User: The target is a DUF2542 family protein from Enterobacterales: MDYEMVALSCTTYIMAVWMLLHGIRGAQTGVIVESRKGSPVKDYYYRGNIGFYVNVFFYIVGGTFTVGISTCFLMKGLGYW

The starting minibinder is: SLEELKKKIKIIKILLLLDQWYQMYEQAQPAEPPPDEPPSEEALIDSVLQKIEIMIQNIIIFILVEILEEIDKEQ

Backbone model:
């Protein structure tokens, strides 16, 4: 069992789940909050703004993709591959 | 040794992912009442690029680990 690979998979799963939940909650509430790296200024994206749909799309797609990567890491760490 | 290198790469990636996740979490937290003005196009592009960077980084580490495993098998 590769303990480091399992730990890596757990970390990527947490990130993926957060991305999915954030994107889904944003789609439900109609608002997504973002900021630039290192910026204290918050950008609010509301329904009707193309940036809202773009951000929701990337969170959901990115989270789904990262779940797939995380599953690959986990299977490798557990010795199935 | 090659085994130590593989372990170090995974540990470094874990630390980088934790830092990246914290930054994303902080960026997503509300701070003040929303401004009246819509976000700039530059802000949108930066948010998209950040998400793409994360996906690319995960792909790169997966490929790197697979390459190191293949080198191990050939020895």
């Amino acid at each position: 069992m590769d303990y480091e690979m399992v730990a890596l998979s757990c970390t990527t799963y947490i990130m993926a789940v957060w991305m999915l939940l954030h994107g889904i909650r944003g789609a439900q509430t109609g608002v997504i909050v973002e900021s630039r790296k290192g910026s204290p200024v918050k950008d609010y994206y509301y329904r009707g703004n193309i940036g809202f749909y773009v951000n929701v799309f990337f969170y959901i797609v990115g989270g789904t993709f990262t779940v797939g990567i995380s599953t690959c890491f986990l299977m490798k760490g557990l010795g199935y591959w | 040794s090659l085994e130590e290198l593989k372990k170090k790469i995974k540990i470094i990636k874990i630390l980088l992912l934790l830092d990246q996740w914290y930054q994303m979490y902080e960026q997503a937290q509300p701070a003040e009442p929303p401004p009246d003005e819509p976000p700039s196009e530059e802000a949108l592009i930066d948010s998209v690029l950040q998400k793409i960077e994360i996906m690319i980084q995960n792909i790169i580490i997966f490929i790197l680990v697979e390459i190191l495993e293949e080198i191990d098998k050939e020895q």

Where does it sit?

Reply: Its two helices lie against a largely hydrophobic helical surface, including target M15, W18, F58, F65 and F73. Its connecting loop follows the target's strands and loop from E34 to Y45. All structures and outcomes here are computed, with no affinity measured.

User: How does K10→R/P34→V/P35→R/I59→A fare? Binder K10 pairs with target D2, both prolines touch target Y44, and I59 meets target F65.

Reply: Predicted affinity decreases. R10 keeps the salt bridge and V34 keeps its contact, but R35 shifts to target V41 and A59 no longer reaches target F65. Lost hydrophobic packing may contribute.

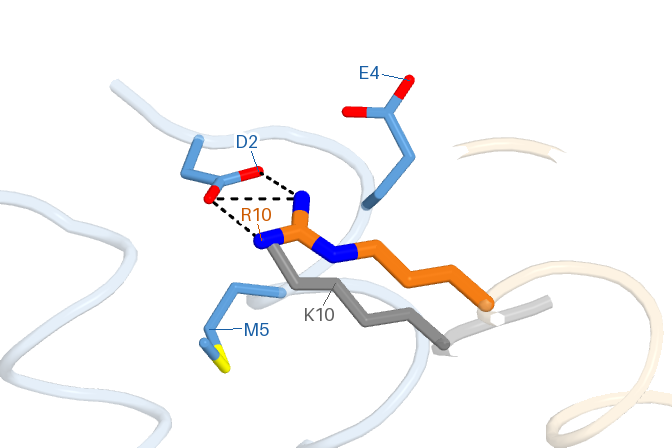
K10→R beside target D2, E4 and M5, with the old side chain gray, the new orange and target residues blue. Dashes in these pictures mark polar contacts in a single prediction; the description keeps to bonds found in a majority of the models.

User: And W21→F/P39→H? W21, in the first helix, touches target M15 and W18, while loop P39 rests on target D43, Y44 and Y45.

Reply: It ranks about the same. F21 retains both contacts, suggesting a smaller aromatic ring suffices, while H39 only grazes target D43.

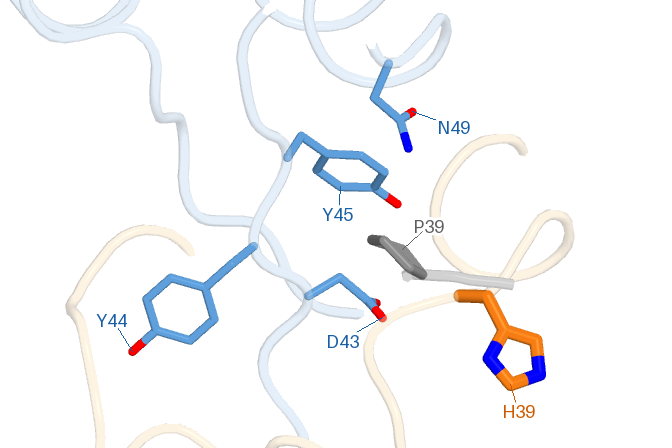
P39→H near target D43, Y44 and Y45.

User: What about P35→Y/S40→D in the loop? P35 touches target Y44, and S40 brushes target R36.

Reply: This design ranks worse, although Y35 keeps the contact and D40 forms a salt bridge with target R36. Binder P34 loses target Y44, so replacing a rigid proline may disturb the loop.

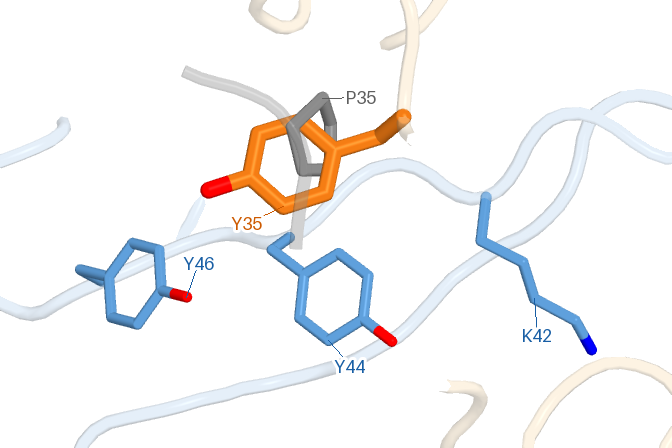
P35→Y near target K42, Y44 and Y46.

User: W21→L/A28→S changes two residues that touch target W18. What happens?

Reply: The pair is predicted to diminish binding. L21 holds only target M15, and S28 skims target W18 and K42. Smaller or more polar side chains probably cover the tryptophan less well.

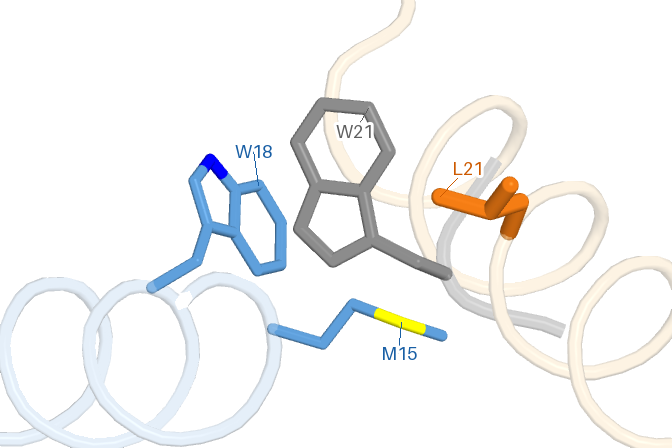
W21→L beside target M15 and W18.

User: Take Q27→K/E66→R. Q27 contacts target S35 and K42, and E66, in the second helix, pairs with target K76.

Reply: A weaker binder is expected. K27 gains a salt bridge to target E34, but R66 has no stable partner. Placing a positive charge near target K76 plausibly outweighs the gain.

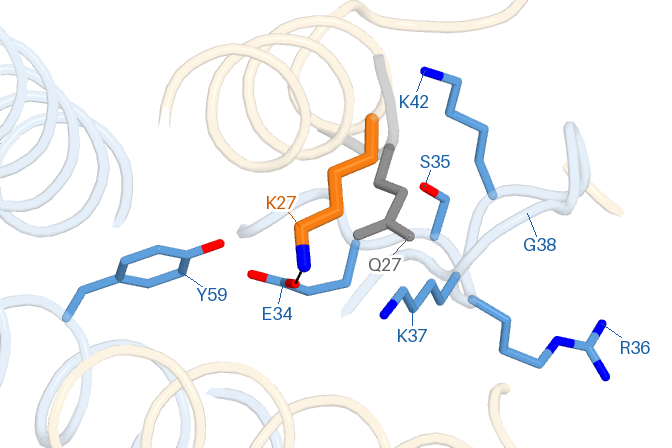
Q27→K near target E34, S35 and K42.

User: How about I14→F/E26→R/P38→I/L44→R? I14 touches target A7 and L8, E26's backbone bonds to target K42, and P38 grazes target N49. L44 sits against target G51 and V54.

Reply: Predicted affinity decreases sharply, and no reliable pose emerges. Arginine may suit L44's nonpolar site poorly, but four simultaneous swaps obscure the cause.

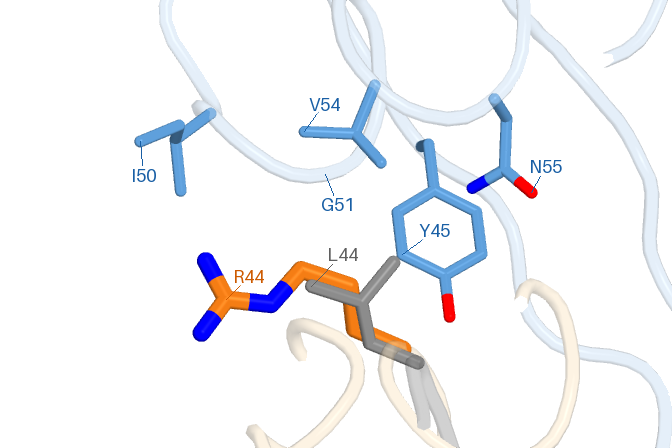
L44→R near target Y45, G51 and V54.

User: And D36→P/K51→P? Loop D36 has no lasting contact. K51, in the second helix, pairs with target E34, hydrogen-bonds to target N55 and touches target F58 and Y59.

Reply: This ranks better and becomes the incumbent. P51 gives up the polar bonds but keeps both aromatic contacts, while P36 has no stable partner. Proline usually strains a helix, but here it may fit the rings compactly, or P36 may stiffen the loop.

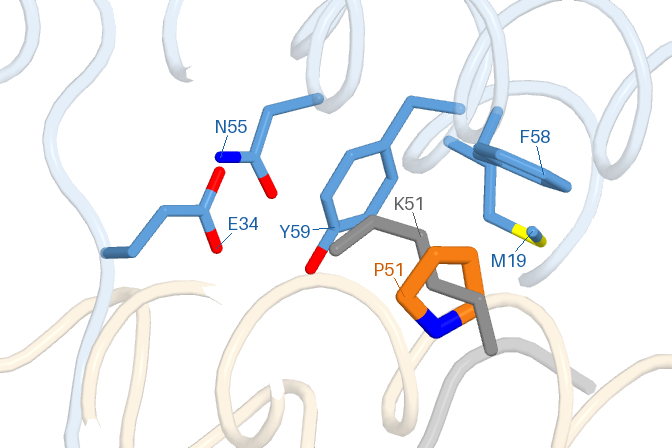
K51→P among target E34, N55, F58 and Y59.

User: From there, what does Q20→L/P34→M/P51→V/E66→Q do? The old residues contact target M15, Y44, the F58 and Y59 rings, and K76, respectively.

Reply: It ranks far worse. L20, M34 and V51 preserve those contacts, but neutral Q66 loses the salt bridge. That loss, or the removal of two prolines, could matter.

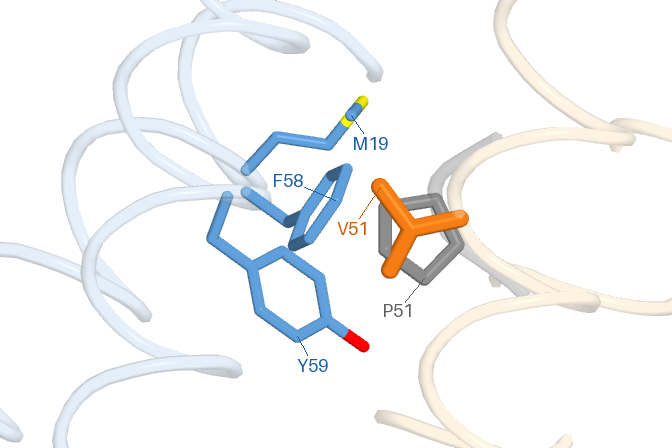
P51→V beside target M19, F58 and Y59.

User: What about D19→E/D46→E? Neither helical aspartate has a steady contact in the incumbent.

Reply: Predicted affinity is essentially unchanged, so the incumbent stays. E46 hydrogen-bonds to the backbone of target K37, and E19 brushes that residue, apparently adding little.

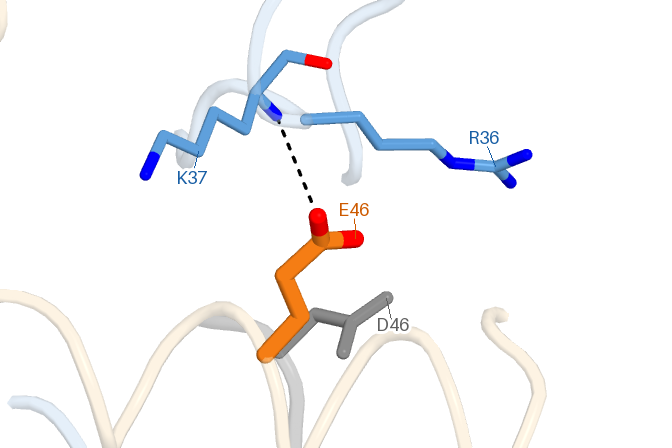
D46→E near target R36 and K37.

User: Consider P34→V/A43→T/Q50→A/E53→T. P34 touches target Y44, A43 and Q50 hydrogen-bond to target Y45 and S35, and E53 pairs with target K37.

Reply: A much weaker binder is expected, with no dependable pose. Shortening Q50 and E53 may remove useful polar links, though neither swap is isolated.

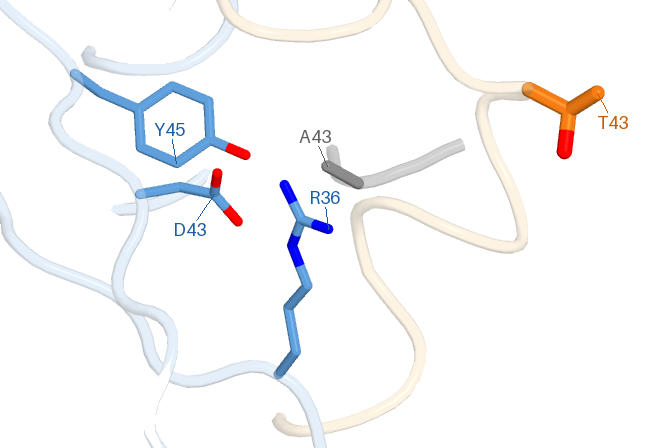
A43→T laid onto the earlier pose, near target R36, D43 and Y45.

User: And E4→I/W21→F/Q29→K/P51→K? Binder E4 lacks a partner, W21 touches target T11, Q29's backbone bonds to target K42, and P51 meets target F58 and Y59.

Reply: This ranks far worse, and its placement is uncertain. Restoring K51 may undo the earlier gain, but the starting design docks with that lysine, so the explanation is incomplete.

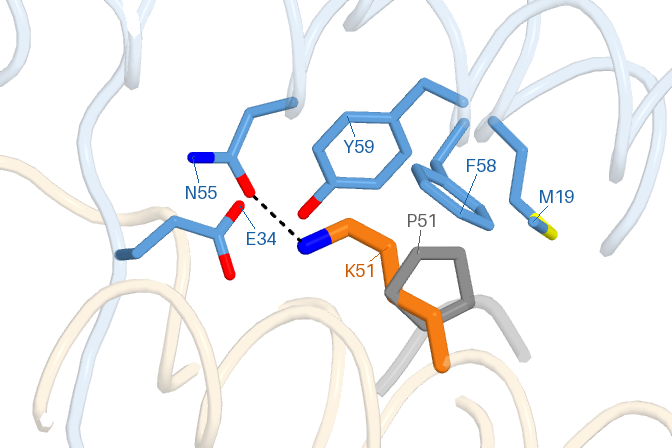
P51→K among target E34, N55, F58 and Y59.

User: How does E32→P/P39→K/L44→Y/V48→A do? E32 touches target P40, P39 target D43 and Y45, L44 target Y45 and G51, and V48 target V54 and F58.

Reply: It is predicted to diminish binding greatly. P32 only brushes target Y44, K39 loses contact, Y44 of the binder loses the backbone bond to target Y45, and A48 misses target V54. The start of the second helix probably needs a close fit.

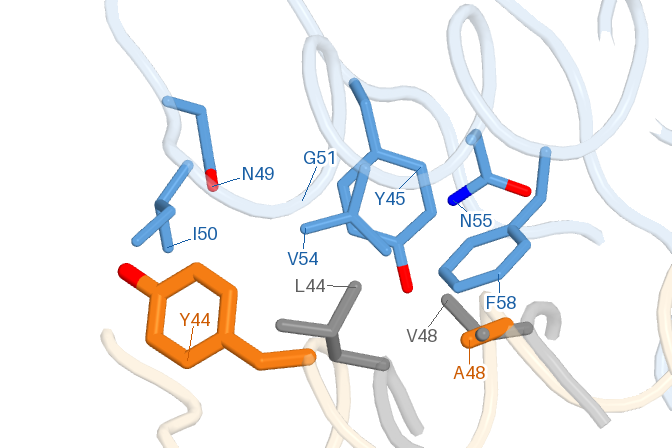
L44→Y and V48→A near target Y45, G51, V54 and F58.

User: What about Q29→K/A31→E/P33→E/D46→E? Q29 and A31 contact target K42, while P33 and D46 have no stable partners.

Reply: Predicted affinity increases, making this the incumbent. K29 adds a hydrogen bond to target S39's backbone, E31 bonds to target Y44, and E33 touches target P40 and V41. E46 makes no lasting contact, so the longer polar loop residues seem the likelier contributors.

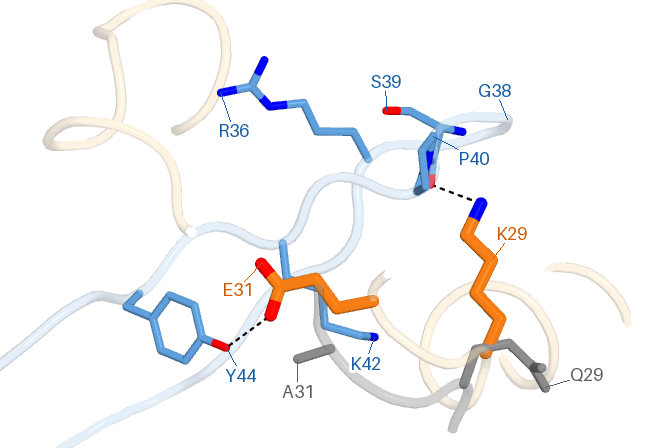
Q29→K and A31→E near target S39, K42 and Y44.

User: And Y22→F/M24→R/N58→Y/E66→K? Y22 has no steady contact, and M24 lies on target M15 and W18. N58 hydrogen-bonds to target T66, and E66 pairs with target K76.

Reply: It ranks much worse, without a trustworthy pose. Possible causes include charge on a hydrophobic patch, crowding at position 58 and repulsion from target K76.

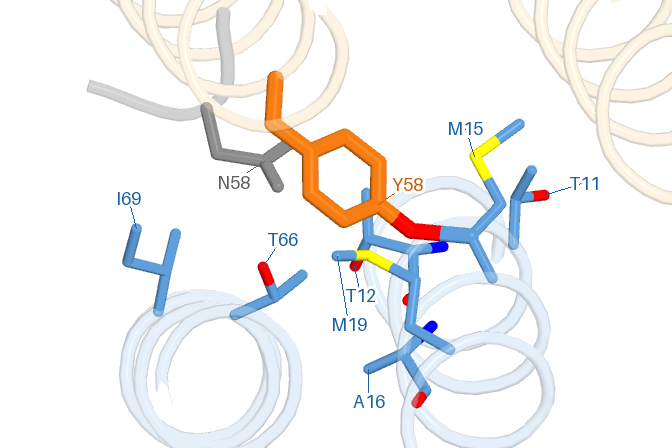
N58→Y near target T12, T66 and I69.

User: What does F62→L/E69→D do? In the second helix, F62 touches target F73 and E69 pairs with target K76.

Reply: Predicted affinity decreases steeply. The pose shifts: L62 adds target L8, S9 and T12, while D69 lies near the like-charged target D2. Losing the aromatic pairing and the salt bridge may outweigh those added contacts.

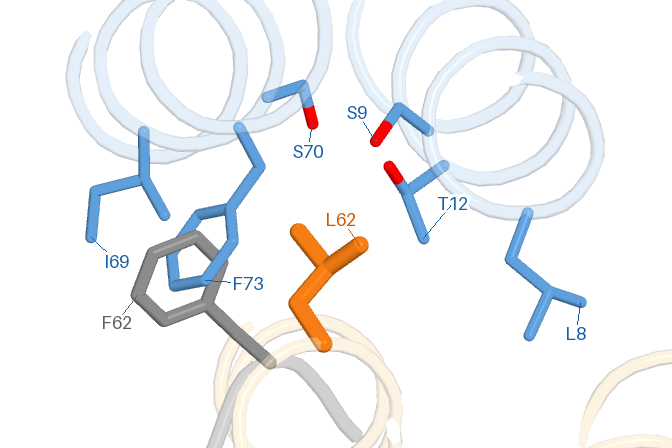
F62→L near target L8, T12 and F73, with the old binder laid onto the new pose.

User: And K13→I/W21→F? K13 grazes target L8, and W21 touches target T11 and I14.

Reply: The pair is predicted to boost binding and is carried forward. F21 adds target M15, while I13 still only grazes target L8. Phenylalanine may fit this surface better, but W21→F also appears in designs that do not improve, so the credit is unresolved.

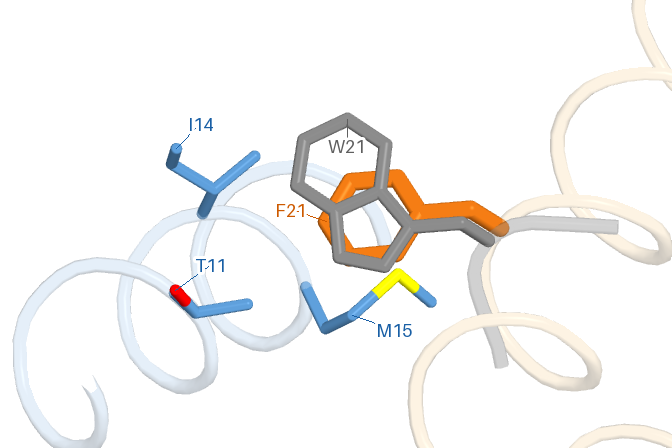
W21→F beside target T11, I14 and M15.

User: Which design is best overall?

Reply: That one, which ranks far better than the start and has a confidently predicted interface. It carries K13→I/W21→F/Q29→K/A31→E/P33→E/D36→P/D46→E/K51→P: SLEELKKKIKIIIILLLLDQFYQMYEQAKPEEEPPPEPPSEEALIESVLQPIEIMIQNIIIFILVEILEEIDKEQ

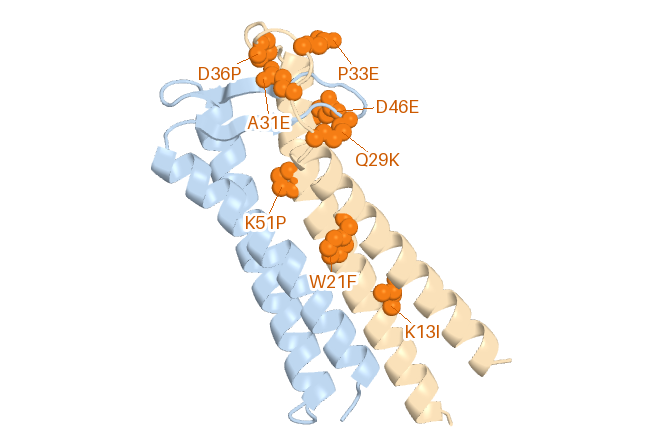
The final complex, with target pale blue, binder pale orange and side chains differing from the start as orange spheres.

User: What does this target want from a binder?

Reply: The predictions favor hydrophobic packing along both helices: an aromatic at binder 21 and methionine at 24 around target M15, leucine at 44 and valine at 48 by target G51 and V54, proline at 51 on target F58 and Y59, and isoleucine at 59 and phenylalanine at 62 on target F65 and F73. They also favor long polar loop residues along target P40 to Y44, and glutamates at 66 and 69 facing target K76.

They disfavor removing those acids, putting arginine on the hydrophobic patches, shrinking the aliphatic contacts, and replacing binder P34 or P35. Because the swaps come in groups, each single-position preference remains an inference.